# Side-chain swaps in a minibinder for ZapA

The target is cell division protein ZapA from Gammaproteobacteria.

Target sequence: MSPISLTIRILDKDYQVNCQPDERDALILSAKMLDEKMEEIRRGSHIIGVERIAVMAALNLAHDLIRSEQSAQDGEESSHLLQSMNSKLSSALSDLNG

Starting binder: SNVTIEPVDPTPESNIVAAALLAWFNGREALESGSRAALRRVLAQIRRIIETAERREREERERN

Folding the sequences together gives this model.
């Protein structure tokens, strides 16, 4: 199958995506979910910029991934990444509060 | 998977959003497959997004 190209919109900006045809619907869904999460974060804080909104969305994803791994499987090798991310989570929250 | 995502108008902010979209897509695939290696790769992607944003903020504070 030849790759396809599509344009996706997130927070009033356009992104060019190249993928396989069987990935198209999943990418569109992922973009919708990210856009909805970013809008939710923006409504909670009217004055934060797009960069910080994107970071908070990424942190929410990381939290979900960590919880999924903890509840479903042993995360021994992942614990180094989780410890590093805990430090980054504290830094990101501090930056949001000033 | 060989997905690429590029902003139509590249800026430091839109580049971070593009990275976040790729992480969300890869994260969904990793959760659906249950692959631990894929989950670790997505967490590493997210770590890089956070580190990039922190580095840019530090650089902004250090400008005269």
């Amino acid at each position: 199958m030849s790759p396809i190209s599509l344009t996706i919109r997130i927070l009033d900006k356009d992104y060019q995506v190249n993928c396989q045809p069987d990935e198209r619907d999943a990418l569109i869904l992922s973009a919708k979910m990210l856009d909805e999460k970013m809008e939710e974060i923006r409504r909670g804080s009217h004055i934060i910029g797009v960069e910080r909104i994107a970071v908070m969305a990424a942190l929410n994803l990381a939290h979900d991934l960590i919880r999924s791994e903890q509840s479903a499987q042993d995360g021994e090798e992942s614990s180094h990444l989780l410890q590093s991310m805990n430090s980054k989570l504290s830094s990101a929250l501090s930056d949001l509060n000033g | 998977s060989n997905v690429t995502i590029e902003p139509v108008d590249p800026t430091p902010e839109s580049n971070i959003v593009a990275a976040a979209l790729l992480a969300w897509f890869n994260g969904r695939e990793a959760l659906e497959s249950g692959s631990r290696a894929a989950l670790r790769r997505v967490l590493a992607q997210i770590r890089r997004i956070i580190e990039t944003a922190e580095r840019r903020e530090r650089e902004e504070r250090e400008r005269n």

Every structure and binding change described here is a computer prediction, not an experimental observation.

## Mutant 1

The swap p.Trp24Phe ranks higher than the starting design and becomes the incumbent. In the binder's first helix, Trp24 lies against ZapA's Met33, Leu34, Lys37 and Leu61. Phe24 gives up Lys37 but reaches Ala57, while binder Ala20 takes over from Leu21 in touching target Leu34. The smaller ring probably fits this largely nonpolar patch more comfortably.

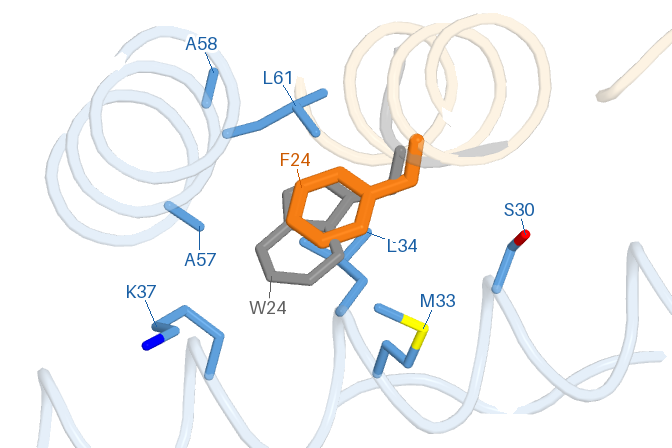
The p.Trp24Phe swap near ZapA's Met33, Leu34, Ala57 and Leu61, with the old side chain gray, the new one orange and target residues blue. Throughout, dashed lines are the polar contacts of just the one model drawn; a bond that most other predictions lack is treated as absent in the text.

## Mutant 2

With p.Val17Arg + p.Leu21Tyr, predicted binding is far weaker. The model cannot place this mutant reliably, so only the old contacts offer clues. In the first helix, Val17 meets ZapA's Ile10, Tyr15 and Met38, and Leu21 meets its Ile10, Ser30 and Ala31. Burying a charge or a bulkier ring there could be costly, and either swap might be responsible.

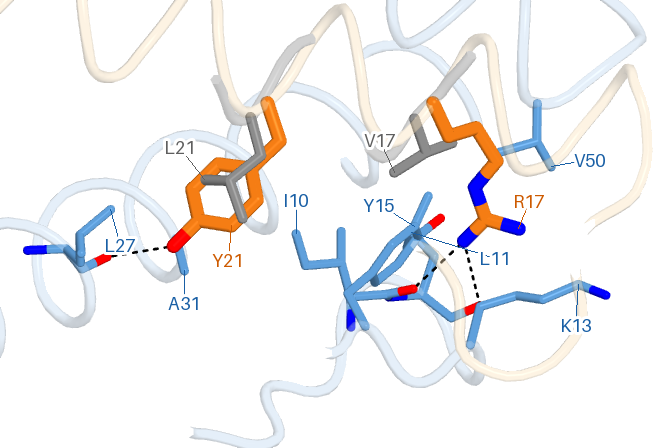
The p.Val17Arg + p.Leu21Tyr swaps with ZapA's Ile10, Tyr15 and Ala31.

## Mutant 3

The pair p.Val42Leu + p.Glu54Arg, both in the second helix, ranks far lower than the incumbent. Val42 rests on ZapA's Leu65, whereas Leu42 only grazes its Ala62. Arg54 exchanges a marginal contact with target Lys88 for packing on Ala92 and a salt bridge to Asp95. Meanwhile, binder Phe24 loses target Leu34 and Ala57, suggesting that the new ion pair cannot compensate for disturbed central packing.

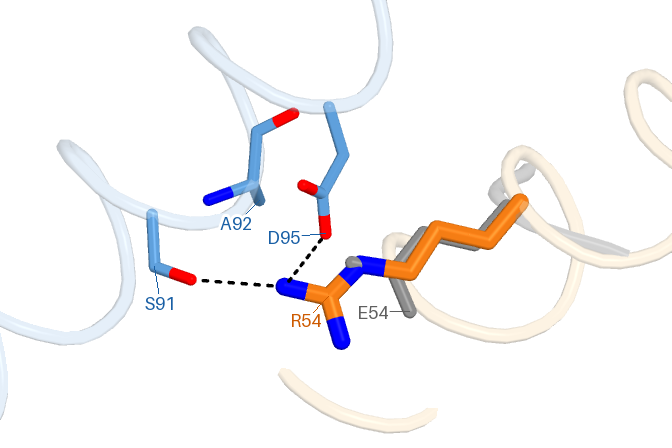
The p.Glu54Arg swap near ZapA's Ala92 and Asp95, with the old binder superposed on the new pose.

## Mutant 4

By the model, p.Val3Thr + p.Phe24Val is less likely to bind. Near the binder's N terminus, Thr3 preserves the contact with ZapA's Leu27 and adds a hydrogen bond to Glu23. Val24 keeps target Leu61 and touches Ser30, but abandons Met33, Leu34 and Ala57. Valine is probably too small to replace the ring, although the swaps are not tested separately.

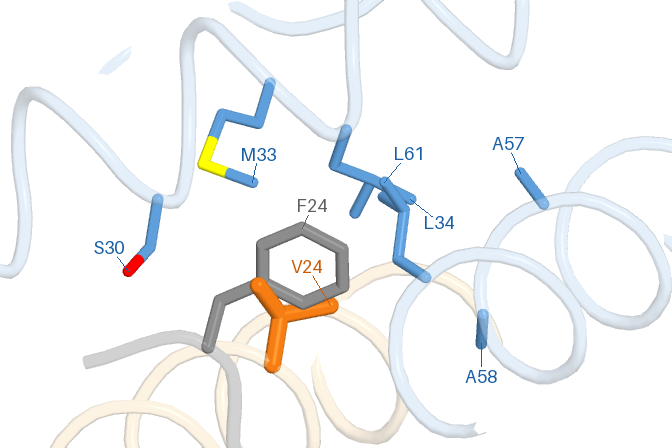
The p.Phe24Val swap among ZapA's Ser30, Met33, Leu34, Ala57 and Leu61.

## Mutant 5

Predicted binding is stronger for p.Leu39Ile + p.Ile50Val, which replaces the incumbent. Both positions lie in the second helix. Ile39 stays against ZapA's Leu65 but leaves Glu69, and the shorter Val50 touches target Leu59 instead of Val55 and Lys88. These β-branched side chains may seat the helix better, but the contacts do not show which swap helps.

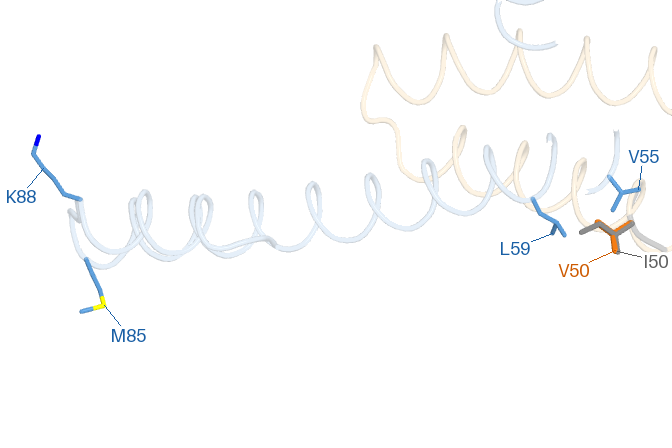
The p.Ile50Val swap with ZapA's Val55, Leu59 and Lys88.

## Mutant 6

Introducing p.Arg40Pro + p.Arg56Met lowers the ranking. In the incumbent, these second-helix arginines form salt bridges with ZapA's Glu69 and Glu51, respectively. Pro40 makes no lasting target contact, and Met56 touches Glu51 without pairing with its charge. Lost electrostatic attraction may contribute, as may proline's inability to donate a helical backbone hydrogen bond.

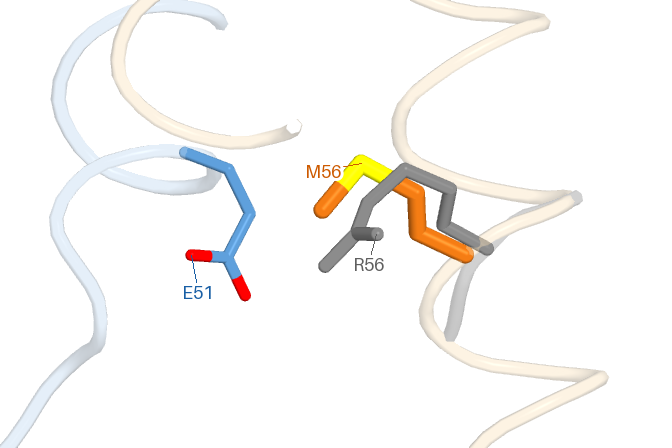
The p.Arg56Met swap beside ZapA's Glu51, with the old binder superposed on the new pose.

## Mutant 7

Predicted binding weakens with p.Val3Trp + p.Thr4His + p.Val17Ile + p.Glu57Trp. Trp3 loses ZapA's Leu27, and His4 hydrogen-bonds to target Glu23 instead of Asn18. Ile17 adds target Val50 to its neighbors, while Trp57 trades a salt bridge with Arg52 for broad packing that includes Val55, Leu89 and Leu93.

The binder's strand also changes register: the backbone of Glu6 moves from target Gln16 to Asn18, and that of Val8 from Asp14 to Gln16. This slip may outweigh the added packing, but it cannot be assigned to one swap.

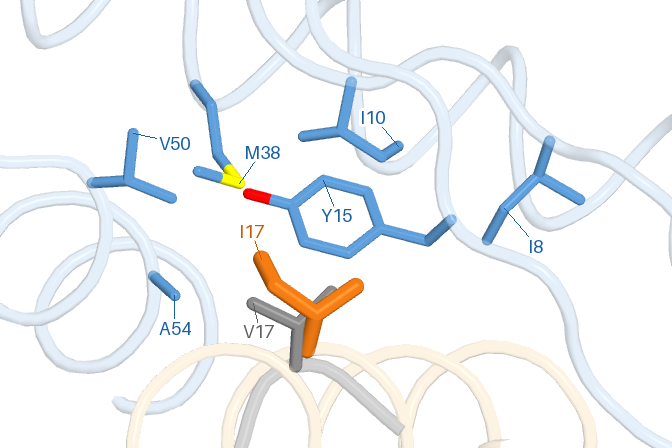
The p.Val17Ile swap near ZapA's Ile10, Tyr15, Met38 and Val50, with the old binder superposed on the new pose.

## Mutant 8

The model finds p.Arg36Gln + p.Val42Phe much less likely to bind. In the second helix, Arg36 touches ZapA's Glu69, whereas Gln36 hydrogen-bonds to its Asp74. Phe42 leaves target Leu65 for Ala62, and binder Phe24 again loses target Leu34. The resemblance to mutant 3 suggests that a larger residue at 42 disrupts the fit, though both mutants carry a second swap.

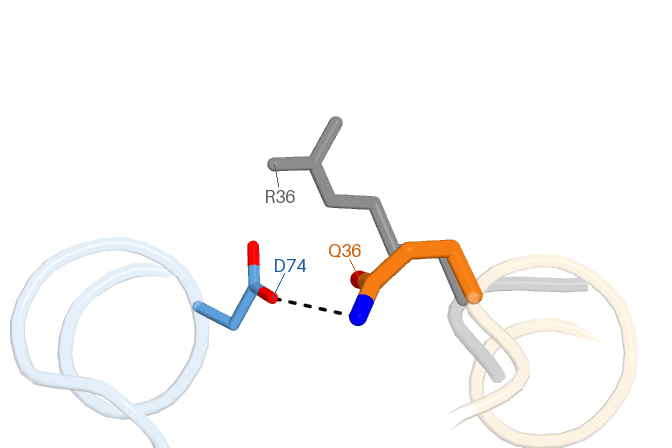
The p.Arg36Gln swap beside ZapA's Asp74, with the old binder superposed on the new pose.

## Mutant 9

On its own, p.Glu13Asp leaves the ranking essentially unchanged and is not retained. Early in the first helix, Asp13 gains contact with ZapA's Val50 but, like Glu13, sits near the negatively charged Glu51. Shortening the side chain presumably does little to relieve that repulsion.

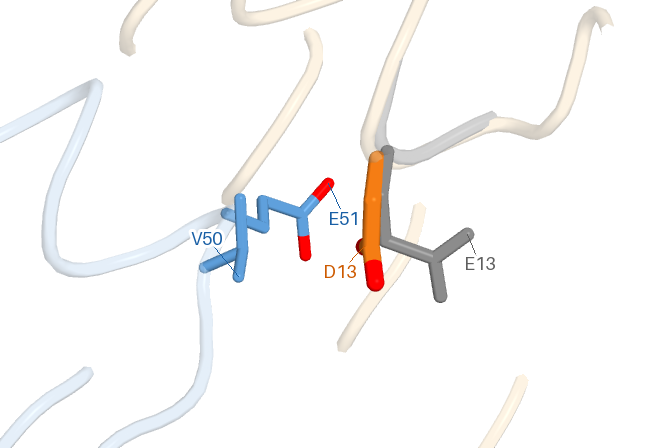
The p.Glu13Asp swap near ZapA's Val50 and Glu51, with the old binder superposed on the new pose.

## Mutant 10

Predicted binding is about the same with p.Asn26Leu, so the incumbent stays. Neither residue at this first-helix position makes sustained contact with ZapA, which probably leaves the added hydrophobic surface unused. Binder Arg40 loses its salt bridge to target Glu69 without evident cost.

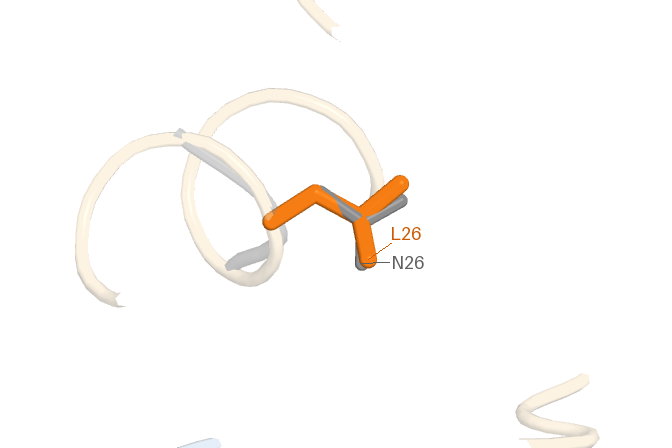
The p.Asn26Leu swap, with the old binder superposed on the new pose and no target residue near enough to draw.

## Mutant 11

The combination p.Val3Leu + p.Val17Asp ranks far lower. No dependable binding arrangement emerges. Leu3 conserves the nonpolar character of the valine beside ZapA's Leu27, but Asp17 brings a carboxylate to the site lined by target Ile10, Tyr15 and Met38. Together with mutant 2, this points to a penalty for burying charge of either sign at 17, without isolating it.

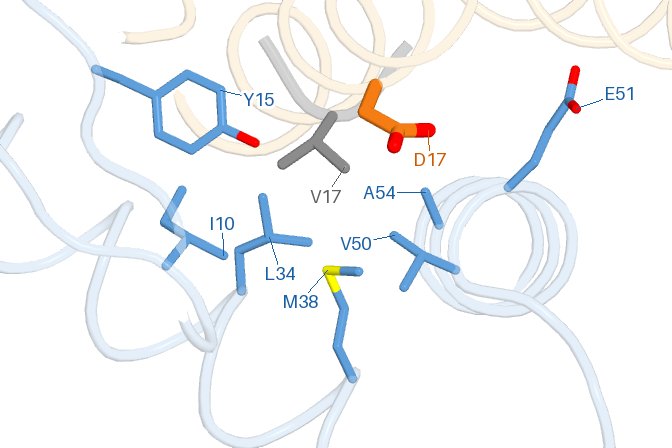
The p.Val17Asp swap near ZapA's Ile10, Tyr15 and Met38, with the mutant superposed on the earlier design's pose.

## Mutant 12

The swap p.Val3Ile makes no appreciable difference to predicted binding, and Val3 stays. Ile3 keeps the contact with ZapA's Leu27 and also touches Glu23. This loop position apparently accommodates an extra carbon without profiting from it.

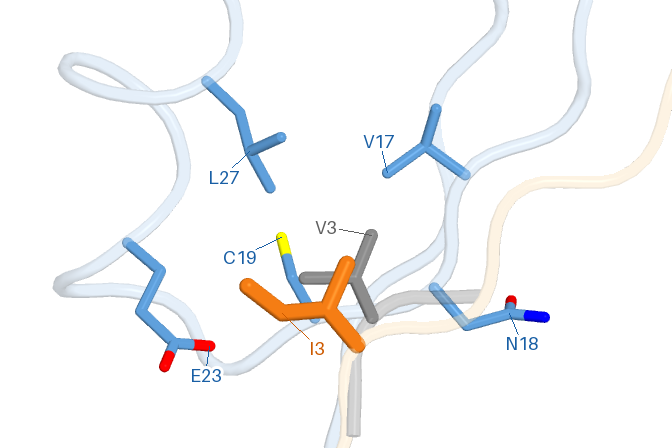
The p.Val3Ile swap with ZapA's Glu23 and Leu27.

## Mutant 13

By the model, p.Glu13Asp + p.Ile16Ala + p.Phe24Tyr + p.Arg56His is more likely to bind, and it becomes the incumbent. Tyr24 preserves the phenylalanine's packing and adds a hydrogen bond to the backbone of ZapA's Ala57.

The other swaps surround target Glu51. Asp13 hydrogen-bonds to its backbone and touches Val50, though the like charges remain close. Ala16 maintains contact with less bulk, and His56 replaces the salt bridge with a hydrogen bond. The fit around Glu51 may improve, but no single swap can be credited, and Asp13 alone is neutral in mutant 9.

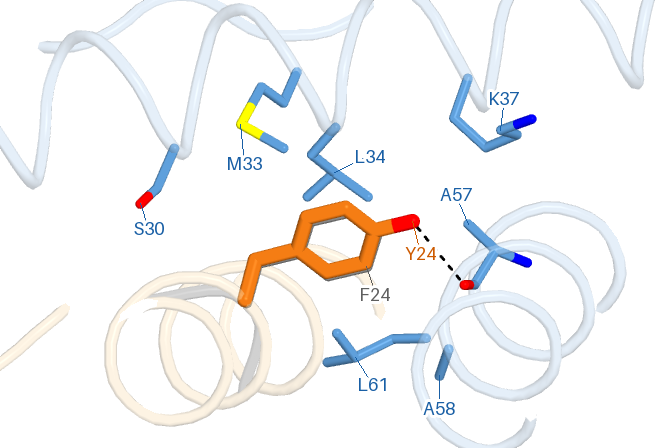
The p.Phe24Tyr swap among ZapA's Met33, Leu34, Ala57 and Leu61.

## Mutant 14

Predicted binding falls sharply with p.Ala18Leu + p.Leu43Lys. The model settles on no trustworthy complex. In the incumbent, first-helix Ala18 sits against ZapA's Tyr15, and second-helix Leu43 against its Ala62, Leu65 and Ile66. Leucine may crowd the former site, and lysine may bury a charge in the latter.

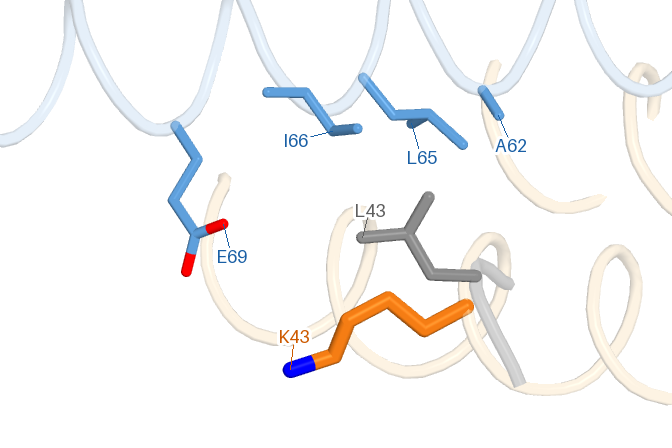
The p.Leu43Lys swap near ZapA's Ala62, Leu65 and Ile66, with the mutant superposed on the earlier design's pose.

## Mutant 15

With p.Val8Leu, the design ranks level with the incumbent, which is kept. Just beyond the binder's strand, both residues touch ZapA's Asp14 and share a backbone hydrogen bond with it. Because that bond uses main-chain atoms, a modest side-chain change probably matters little.

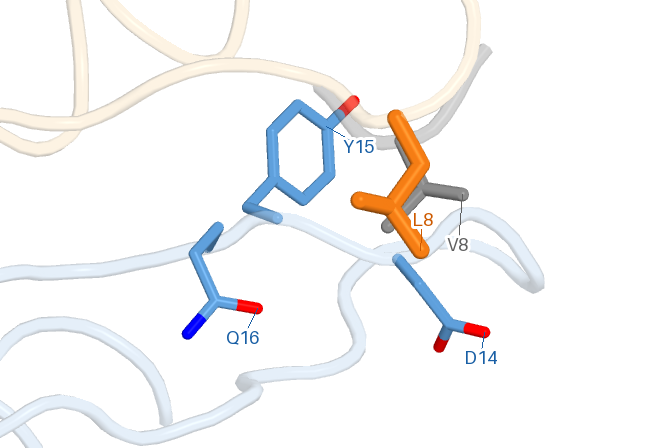
The p.Val8Leu swap beside ZapA's Asp14, Tyr15 and Gln16.

## Mutant 16

The set p.Asp9Glu + p.Tyr24Phe + p.Glu29Gln + p.Glu32Arg is about as likely to bind as the incumbent, by the model, and is not adopted. In the loop, Glu9 forms a salt bridge with ZapA's Lys13 that Asp9 lacks. First-helix positions 29 and 32 have no persistent target contact before or after. Phe24 keeps the ring's packing but loses the hydrogen bond to target Ala57. Either that bond contributes little, or the other swaps offset its loss.

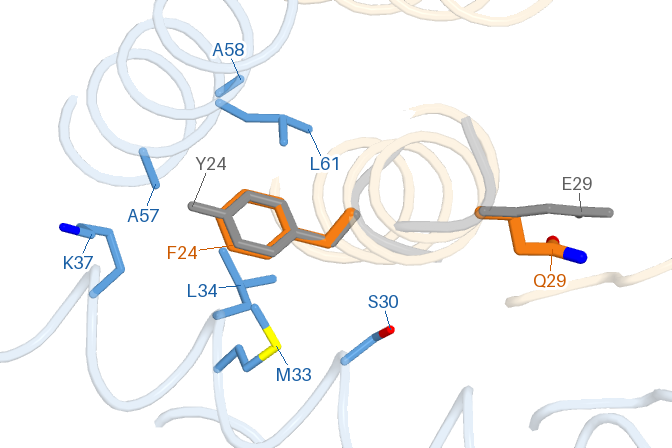
The p.Tyr24Phe + p.Glu29Gln swaps, with ZapA's Met33, Leu34, Ala57 and Leu61.

## What ZapA asks of a binder

Mutant 13 is the best design overall and ranks far higher than the start, with a confidently predicted interface. It carries p.Glu13Asp + p.Ile16Ala + p.Trp24Tyr + p.Leu39Ile + p.Ile50Val + p.Arg56His.

Final binder: SNVTIEPVDPTPDSNAVAAALLAYFNGREALESGSRAAIRRVLAQIRRIVETAERHEREERERN

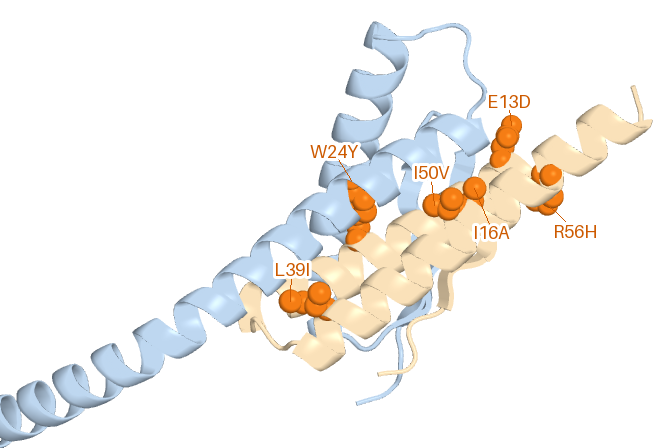
The final complex, with ZapA pale blue, the binder pale orange and side chains that differ from the start as orange spheres.

The predictions favor a nonpolar core of carefully matched sizes. Binder position 24 suits phenylalanine or tyrosine against ZapA's Met33, Leu34, Ala57 and Leu61. The first helix also keeps Val17, Ala18 and Leu21 against the surface formed by target Ile10, Tyr15, Ala31 and Met38. In the second, aliphatic Ile39, Val42, Leu43, Ile46 and Val50 cover the target helix from Ala58 to Ile66.

Around this core, the favored design pairs binder residues 4, 6 and 8 through their backbones with target Asn18, Gln16 and Asp14. It also offers hydrogen-bonding partners to ZapA's Glu51, arginines to Glu69 and a glutamate to Arg52.

The modelled losses, all from combined swaps, caution against charge at binder positions 17 and 43, extra bulk at 18, 21 and 42, a small residue at 24, proline in the second helix and a shifted strand register. New peripheral contacts are not predicted to rescue a disturbed core.